Q: The target is an N-acetyltransferase from Flavobacteriaceae: MKVSVEKNLERRRYETEVNGYTAFIEYIKAKNAIYLTHTEVPVQLEGHGVGTAMVKEVLNRLKEEGDKVAPLCPFVAAFIKKNREWVPMVADGYNVG

The starting minibinder is: GKKRRYYRIKITLRSADGTPIIRTRNEYSYLTRKSFKTMQKDFDAEIEEDEDNLYLTGSVYVDDDDQLLKIEITITLKEEED

The predicted pose of the binder on its target:
Amino acid sequence: MKVSVEKNLERRRYETEVNGYTAFIEYIKAKNAIYLTHTEVPVQLEGHGVGTAMVKEVLNRLKEEGDKVAPLCPFVAAFIKKNREWVPMVADGYNVG
Amino acid sequence: GKKRRYYRIKITLRSADGTPIIRTRNEYSYLTRKSFKTMQKDFDAEIEEDEDNLYLTGSVYVDDDDQLLKIEITITLKEEED
């Protein structure tokens, strides 16, 4: 599944809208990493792979921008743990197990 | 069961006038002493600690703005039975 992700600067989150519902990942930009701190997927979007697709698109965007990630959100950390090709995106000092 | 060790992480990001913009709380098992040093560097943070908590107070860069915001991170070590 592929989703369109927008960066909401005011709310400091990446968002995707599907069927009128919004899923998002909150971020904090630090000196050496983008901290991904909280993920929400509305119950109406569960079971369709929206959360996974959103994380992948965010990580692709960050990779293109040359950023590293501190995955302090359990959802993002679990995604990277299962999809090990993304481990190089994890900022020094952090790990996903 | 086995004892389970994890960290509870509370993050508050505040605007210049002190208003909270972001408040999150997560549980996370993969933090290490290197992680805490990395946080300190990433946020230019001062660290204080008590028996069970680590308090980081620092600054973050606003993505498309020169404004720096204040960040407060509290990390609490928890041990619980599974």

Where do they meet?

A: The binder's second strand runs past target Arg12, Thr37 and Leu72, its helix lies against target Tyr35 and Tyr94, and a loop reaches target Lys7 and Lys29. All structures and binding effects here are computed predictions, not experimental findings. Each variant is compared with the parent, the best design so far.

Q: Is a binder with arginine in place of Thr38 and glutamate in place of Phe43 worth synthesizing?

A: No, it is predicted to bind far worse. Thr38 packs against target Tyr94, and Phe43 against target Ile28, Ala30 and Tyr35. The variant cannot be reliably placed; charges plausibly suit these largely nonpolar surfaces poorly.

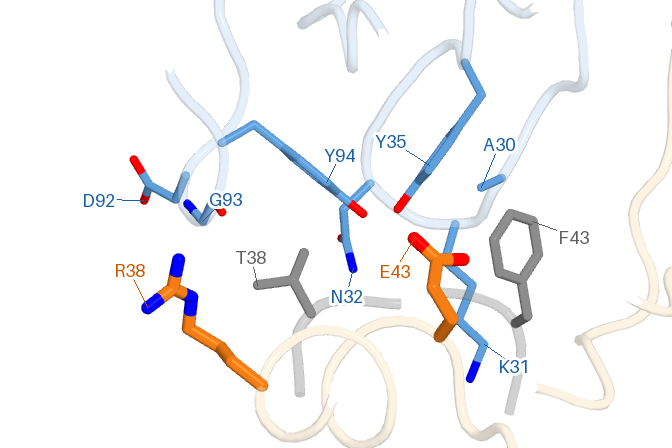
Glu43 and Arg38 overlaid on the parent's pose near target Tyr35 and Tyr94, with old side chains gray, new ones orange and target residues blue. Throughout, dashed lines are the polar contacts of just the one model drawn; the text goes by what most predictions agree on, which may be fewer bonds.

Q: Are asparagine in place of both Leu13 and Asp63, and lysine in place of Asp64, likely to make it stickier?

A: No, it is expected to be far less sticky. No dependable pose emerges. Asp63 forms salt bridges with target Lys7 and Lys29, so removing acids and adding lysine beside this positive patch may be costly.

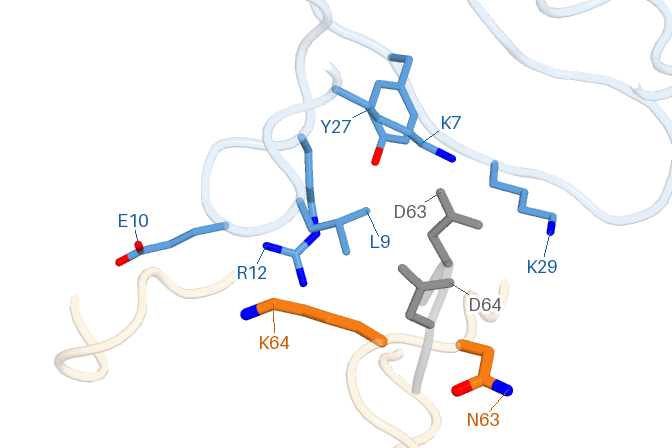
Asn63 and Lys64 overlaid on the parent's pose near target Lys7 and Lys29.

Q: Would you keep leucine in place of Thr38 with tyrosine in place of Leu69?

A: Drop it; predicted binding suffers badly. Leu38 touches target Gly93 as well as Tyr94, while position 69 still only grazes target Arg12. Binder Asp42 and Asp44 lose bonds to target Lys31, perhaps because added bulk unsettles the helix.

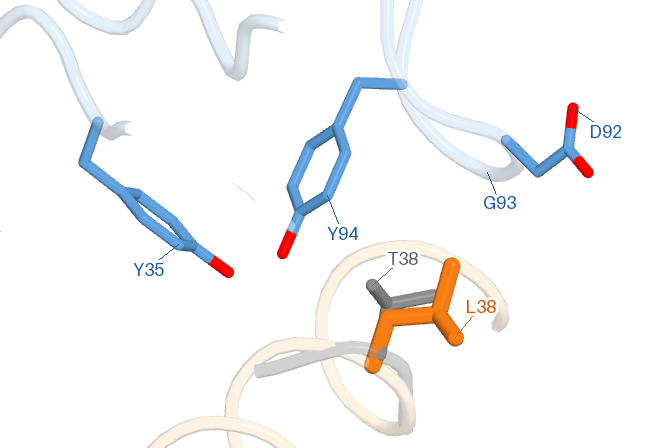
Leu38 near target Gly93 and Tyr94.

Q: What is the expected affinity change with phenylalanine in place of Asp42 and tyrosine in place of Asp64?

A: A large decrease. The variant's placement is uncertain. Asp42 hydrogen-bonds to target Asn32 and Tyr35, which phenylalanine's ring cannot do. That seems the likelier cause, since Asp64 hardly meets the target.

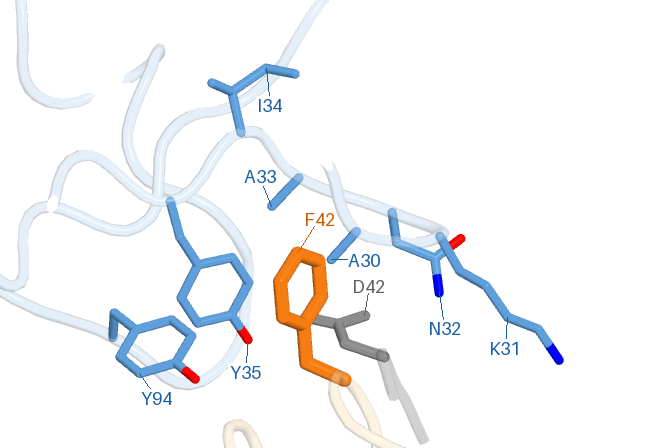
Phe42 overlaid on the parent's pose near target Asn32 and Tyr35.

Q: Is glutamate in place of Tyr28, with glutamine in place of Leu69, worth making?

A: No, it is expected to bind much worse. Tyr28 packs on target Leu72 and hydrogen-bonds to the backbone of target Pro71 and Asn95; Glu28 holds no lasting contact. Gln69's new hydrogen bond to target Arg12 apparently cannot compensate.

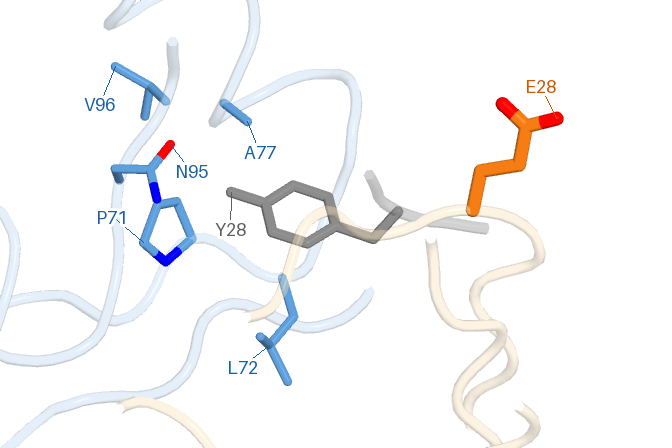
Glu28 near target Pro71, Leu72 and Asn95.

Q: Would glutamate in place of Asp42 and alanine in place of Val60 make it stickier?

A: No, predicted binding is about the same. Glu42 remains acidic and hydrogen-bonds to the target backbone from Lys31 to Ala33, while Ala60 gives up most of valine's packing on target Ile28. Both may be tolerated, or their effects may cancel.

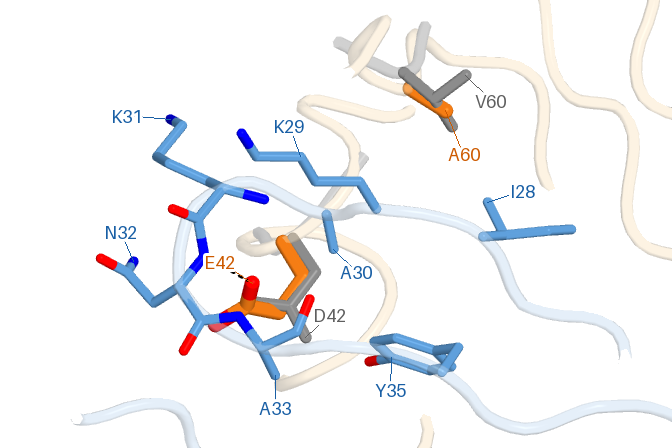
Glu42 and Ala60 near target Ile28, Lys31 and Asn32.

Q: Keep or drop aspartate in place of Asn26 with isoleucine in place of Leu31?

A: Drop it; modelled binding suffers. Asn26 hydrogen-bonds to the backbone of target Thr37 and Leu72, whereas Asp26 makes no stable contact, perhaps because a charge is unwelcome there. Ile31 also loses leucine's packing on target Tyr94.

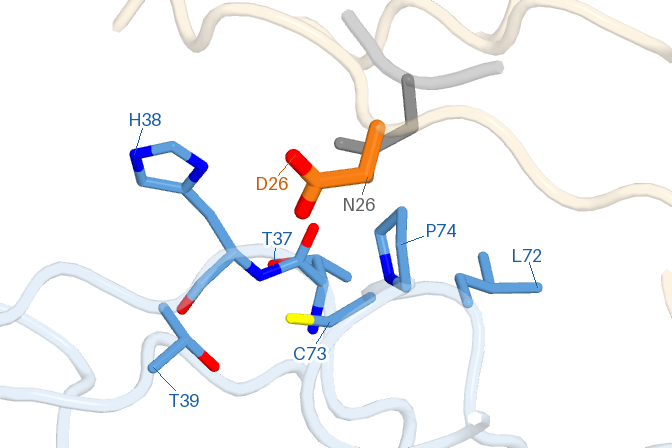
Asp26 near target Thr37, Leu72 and Pro74.

Q: How is affinity expected to change with glutamine in place of Ile22, alanine in place of Thr38 and tyrosine in place of Leu69?

A: An increase, so all three carry into the new parent. Gln22 swaps packing on target Arg12 for a hydrogen bond, plausibly a better match for that charged side chain. Ala38 still packs on target Tyr94, and Tyr69 makes no sustained contact. The credit cannot be divided, though Tyr69's presence makes Leu38 the likelier culprit earlier.

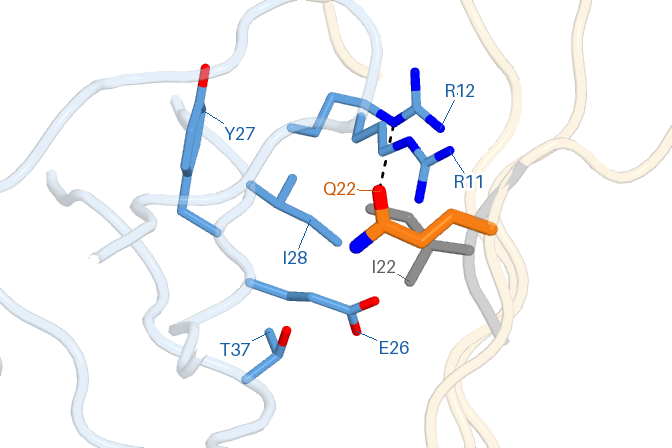
Gln22 near target Arg12 and Glu26.

Q: Is it worth synthesizing alanine in place of Glu27, leucine in place of Ala38 and glutamate in place of Lys41?

A: No, it is predicted to bind worse. Positions 27 and 41 stay peripheral. Leu38 again reaches target Gly93, and binder Ser35 loses its backbone bond to that glycine, suggesting crowding.

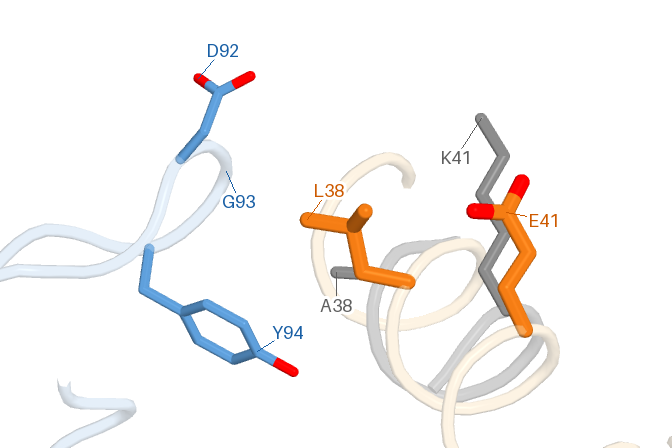
Leu38 and Glu41 with target Asp92, Gly93 and Tyr94.

Q: Are lysine in place of both Leu13 and Phe43, and phenylalanine in place of Lys34, likely to add stickiness?

A: No, it is predicted to be far less sticky. No trustworthy pose is found. Leu13 and Lys34 only brush the target, so suspicion falls on putting a charge where Phe43 meets target Ile28, Ala30 and Tyr35.

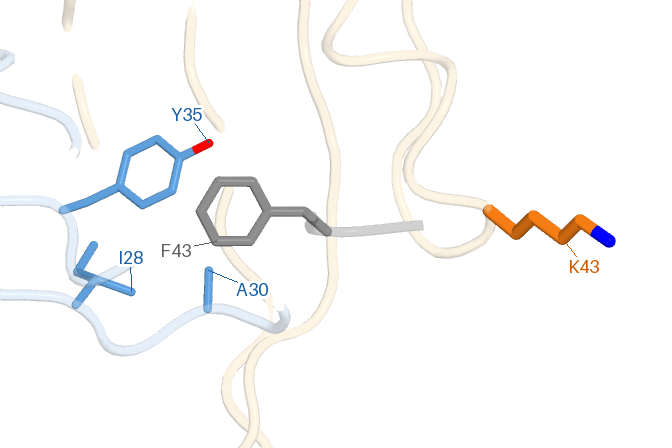
Lys43 overlaid on the parent's pose near target Ile28, Ala30 and Tyr35.

Q: Would you keep arginine in place of both Tyr30 and Lys41, with phenylalanine in place of Ala38?

A: Drop it; predicted binding suffers. Tyr30 lies along target Asn95, Val96 and Gly97; Arg30 retains some of that packing but brings positive charge near target Lys81. Phe38 shifts from target Tyr94 to Asp92 and Gly93, and binder Ser35 again loses its backbone bond. Repulsion and crowding may both contribute.

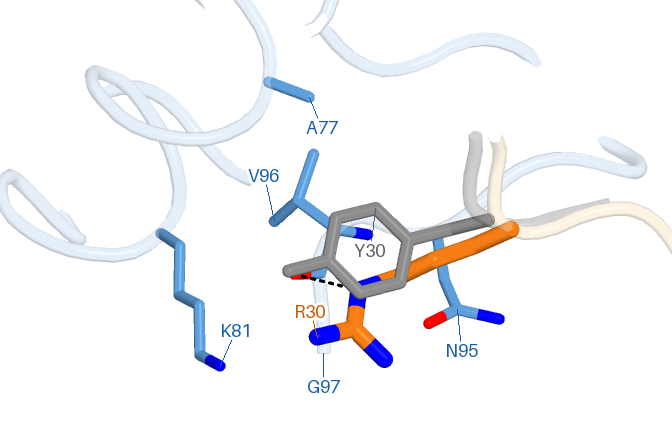
Arg30 near target Lys81, Val96 and Gly97.

Q: What affinity change is expected from lysine in place of Glu27, asparagine in place of Ser29 and aspartate in place of Leu31?

A: A decrease. Positions 27 and 29 contribute little contact either way. Asp31 loses leucine's packing on target Tyr94, whose ring presumably prefers a nonpolar neighbor.

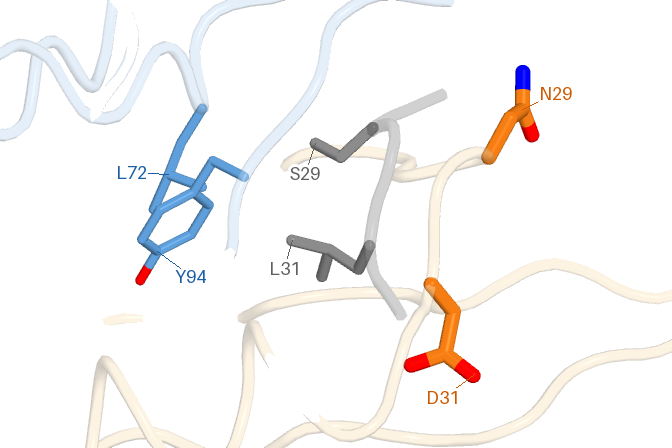
Asp31 and Asn29 with target Leu72 and Tyr94.

Q: Is a variant with glutamine in place of Ile21, leucine in place of Thr24 and tyrosine in place of Lys34 worth making?

A: No, its computed binding is weaker. Gln21 hydrogen-bonds to target Arg12 but loses isoleucine's packing there, Leu24 loses threonine's contact with target His38, and Tyr34 stays marginal. The lost packing may explain it.

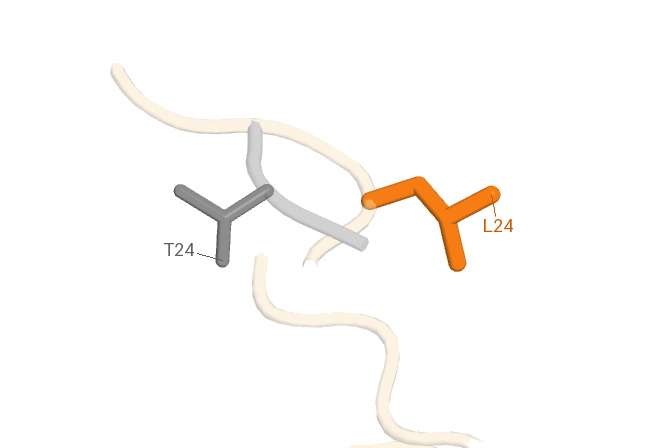
Leu24, with the parent overlaid on the variant's pose.

Q: Would threonine in place of Ile11 and alanine in place of Ile47 make it stickier?

A: No, it is expected to be less sticky. Position 11 only skims the target and position 47 has no regular contact, so direct contacts explain little. Binder Gln22 loses its bond to target Arg12, possibly through a loosened fold.

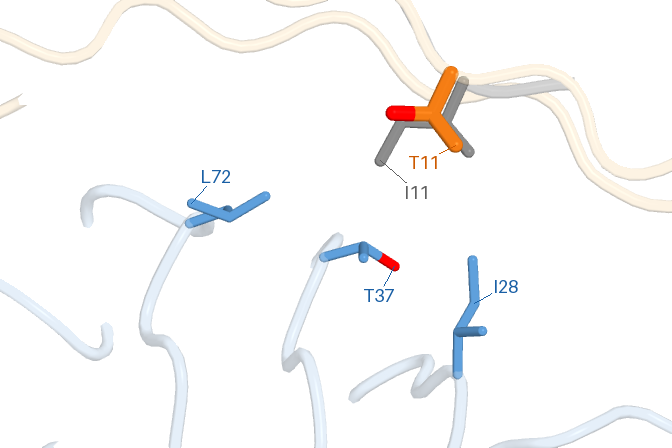
Thr11 near target Ile28, Thr37 and Leu72.

Q: Keep or drop valine in place of Asn26, histidine in place of Thr32 and proline in place of Phe43?

A: Drop it; predicted binding suffers severely. The pose becomes unreliable. Proline removes Phe43's aromatic packing and may distort the helix, so the other substitutions cannot be judged.

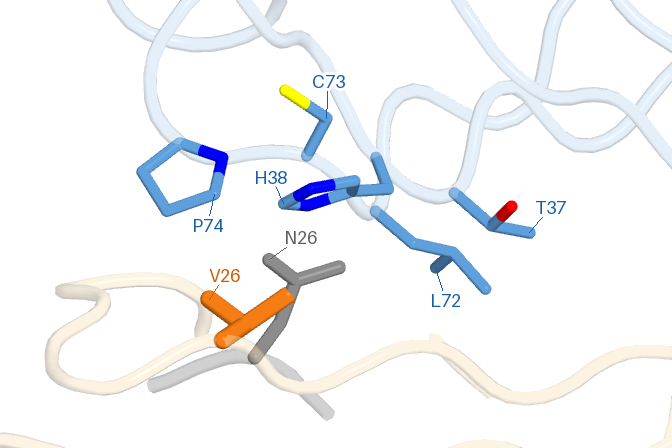
Val26 near target Thr37, Leu72 and Pro74.

Q: What is the expected affinity change with methionine in place of Asn26 and asparagine in place of Thr32?

A: An increase, and this becomes the parent. Met26 trades hydrogen bonds for packing on target Thr37 and Leu72, while position 32 remains at the fringe. Binder Asp42 regains its backbone bond to target Lys31. A flexible nonpolar side chain seems to suit position 26, though it is never tested alone.

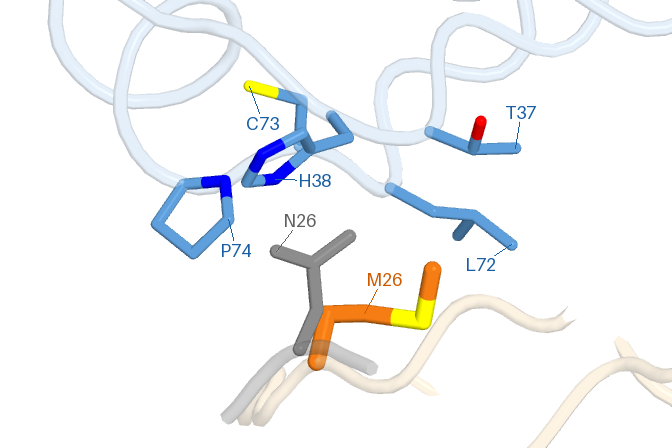
Met26 near target Thr37 and Leu72.

Q: Is it worth synthesizing glutamine in place of Ile11, histidine in place of Thr24 and glutamate in place of Asp63?

A: No, it is predicted to bind far worse. The pose moves. Gln11 packs on target Ile28, but His24 loosens from target Thr37, and Glu63 loses aspartate's bonds to target Lys7 and Tyr27. Reach may matter there as well as charge.

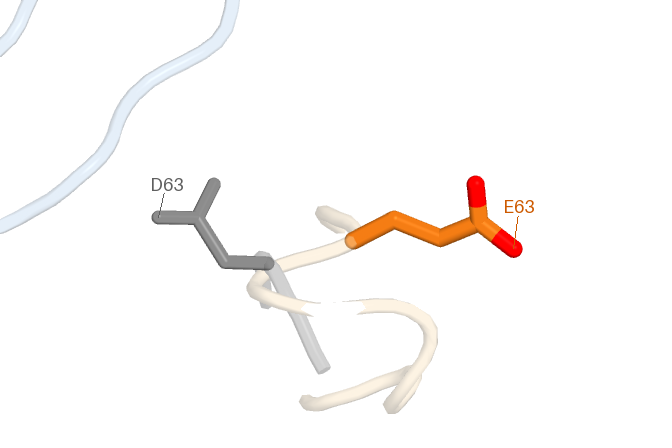
Glu63, with the parent overlaid on the variant's pose.

Q: Are arginine in place of Gln22, valine in place of Leu31 and methionine in place of Ser35 likely to make it stickier?

A: No, it is predicted to be less sticky. Arg22 adds contacts but sits beside the equally positive target Arg12. Val31 falls away from target Tyr94, and Met35 loses serine's side-chain hydrogen bond to target Gly93. Any of these could contribute.

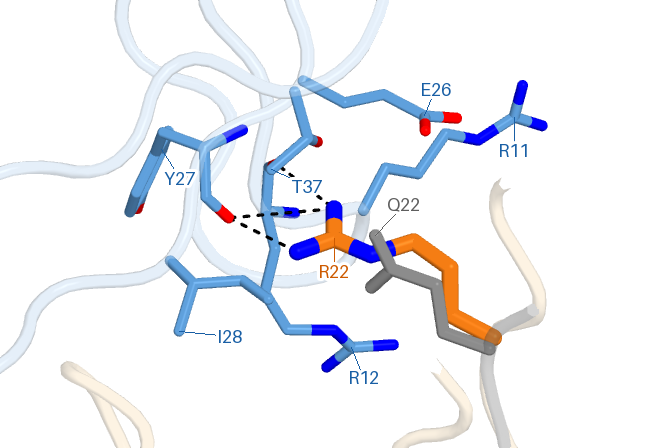
Arg22 near target Arg12, Glu26 and Tyr27.

Q: Would you keep asparagine in place of Leu13 with tyrosine in place of both Leu31 and Phe43?

A: Drop it; modelled binding suffers greatly. Position 13 stays marginal, Tyr31 leaves target Tyr94, and Tyr43 holds target Tyr35 but loses Ile28 and Ala30. Even an added hydroxyl may fit that patch poorly.

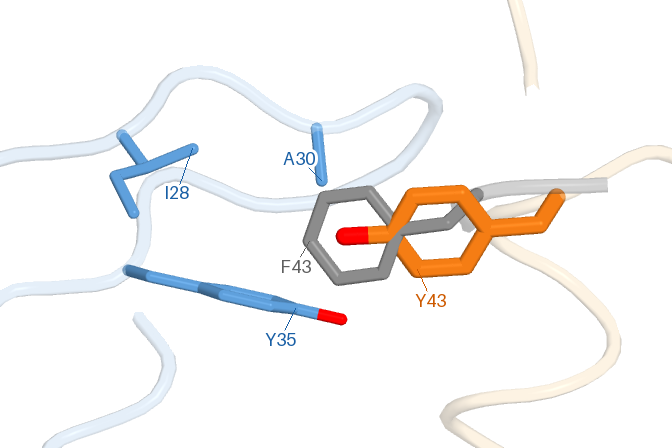
Tyr43 near target Ile28, Ala30 and Tyr35.

Q: Which design is best overall?

A: The one carrying Gln22, Met26, Asn32, Ala38 and Tyr69, which has a confidently modelled interface and is predicted to bind better than the start: GKKRRYYRIKITLRSADGTPIQRTRMEYSYLNRKSFKAMQKDFDAEIEEDEDNLYLTGSVYVDDDDQLYKIEITITLKEEED

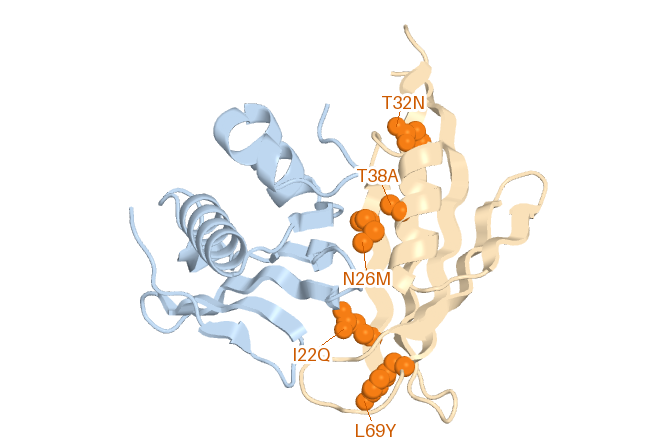
The final complex, with the target pale blue, the binder pale orange and side chains that differ from the start as orange spheres.

Q: What does this target want from a binder?

A: The predictions favor nonpolar packing bordered by well-placed polar groups, though substitutions came in combinations, so each preference is an inference. Phe43 suits target Ile28, Ala30 and Tyr35. Tyr28 and Met26 cover target Leu72, Tyr30 lies along the target's tail, and Leu31 and a small residue at 38 meet target Tyr94.

Among polar contacts, they favor Gln22 beside target Arg12, Ser35 against target Gly93, an acid at 42 near target Asn32, and aspartate at 63 facing target Lys7. They disfavor charges at 26, 28, 31 and 43, bulk at 38, and positive side chains near target Arg12, Lys7 or Lys81.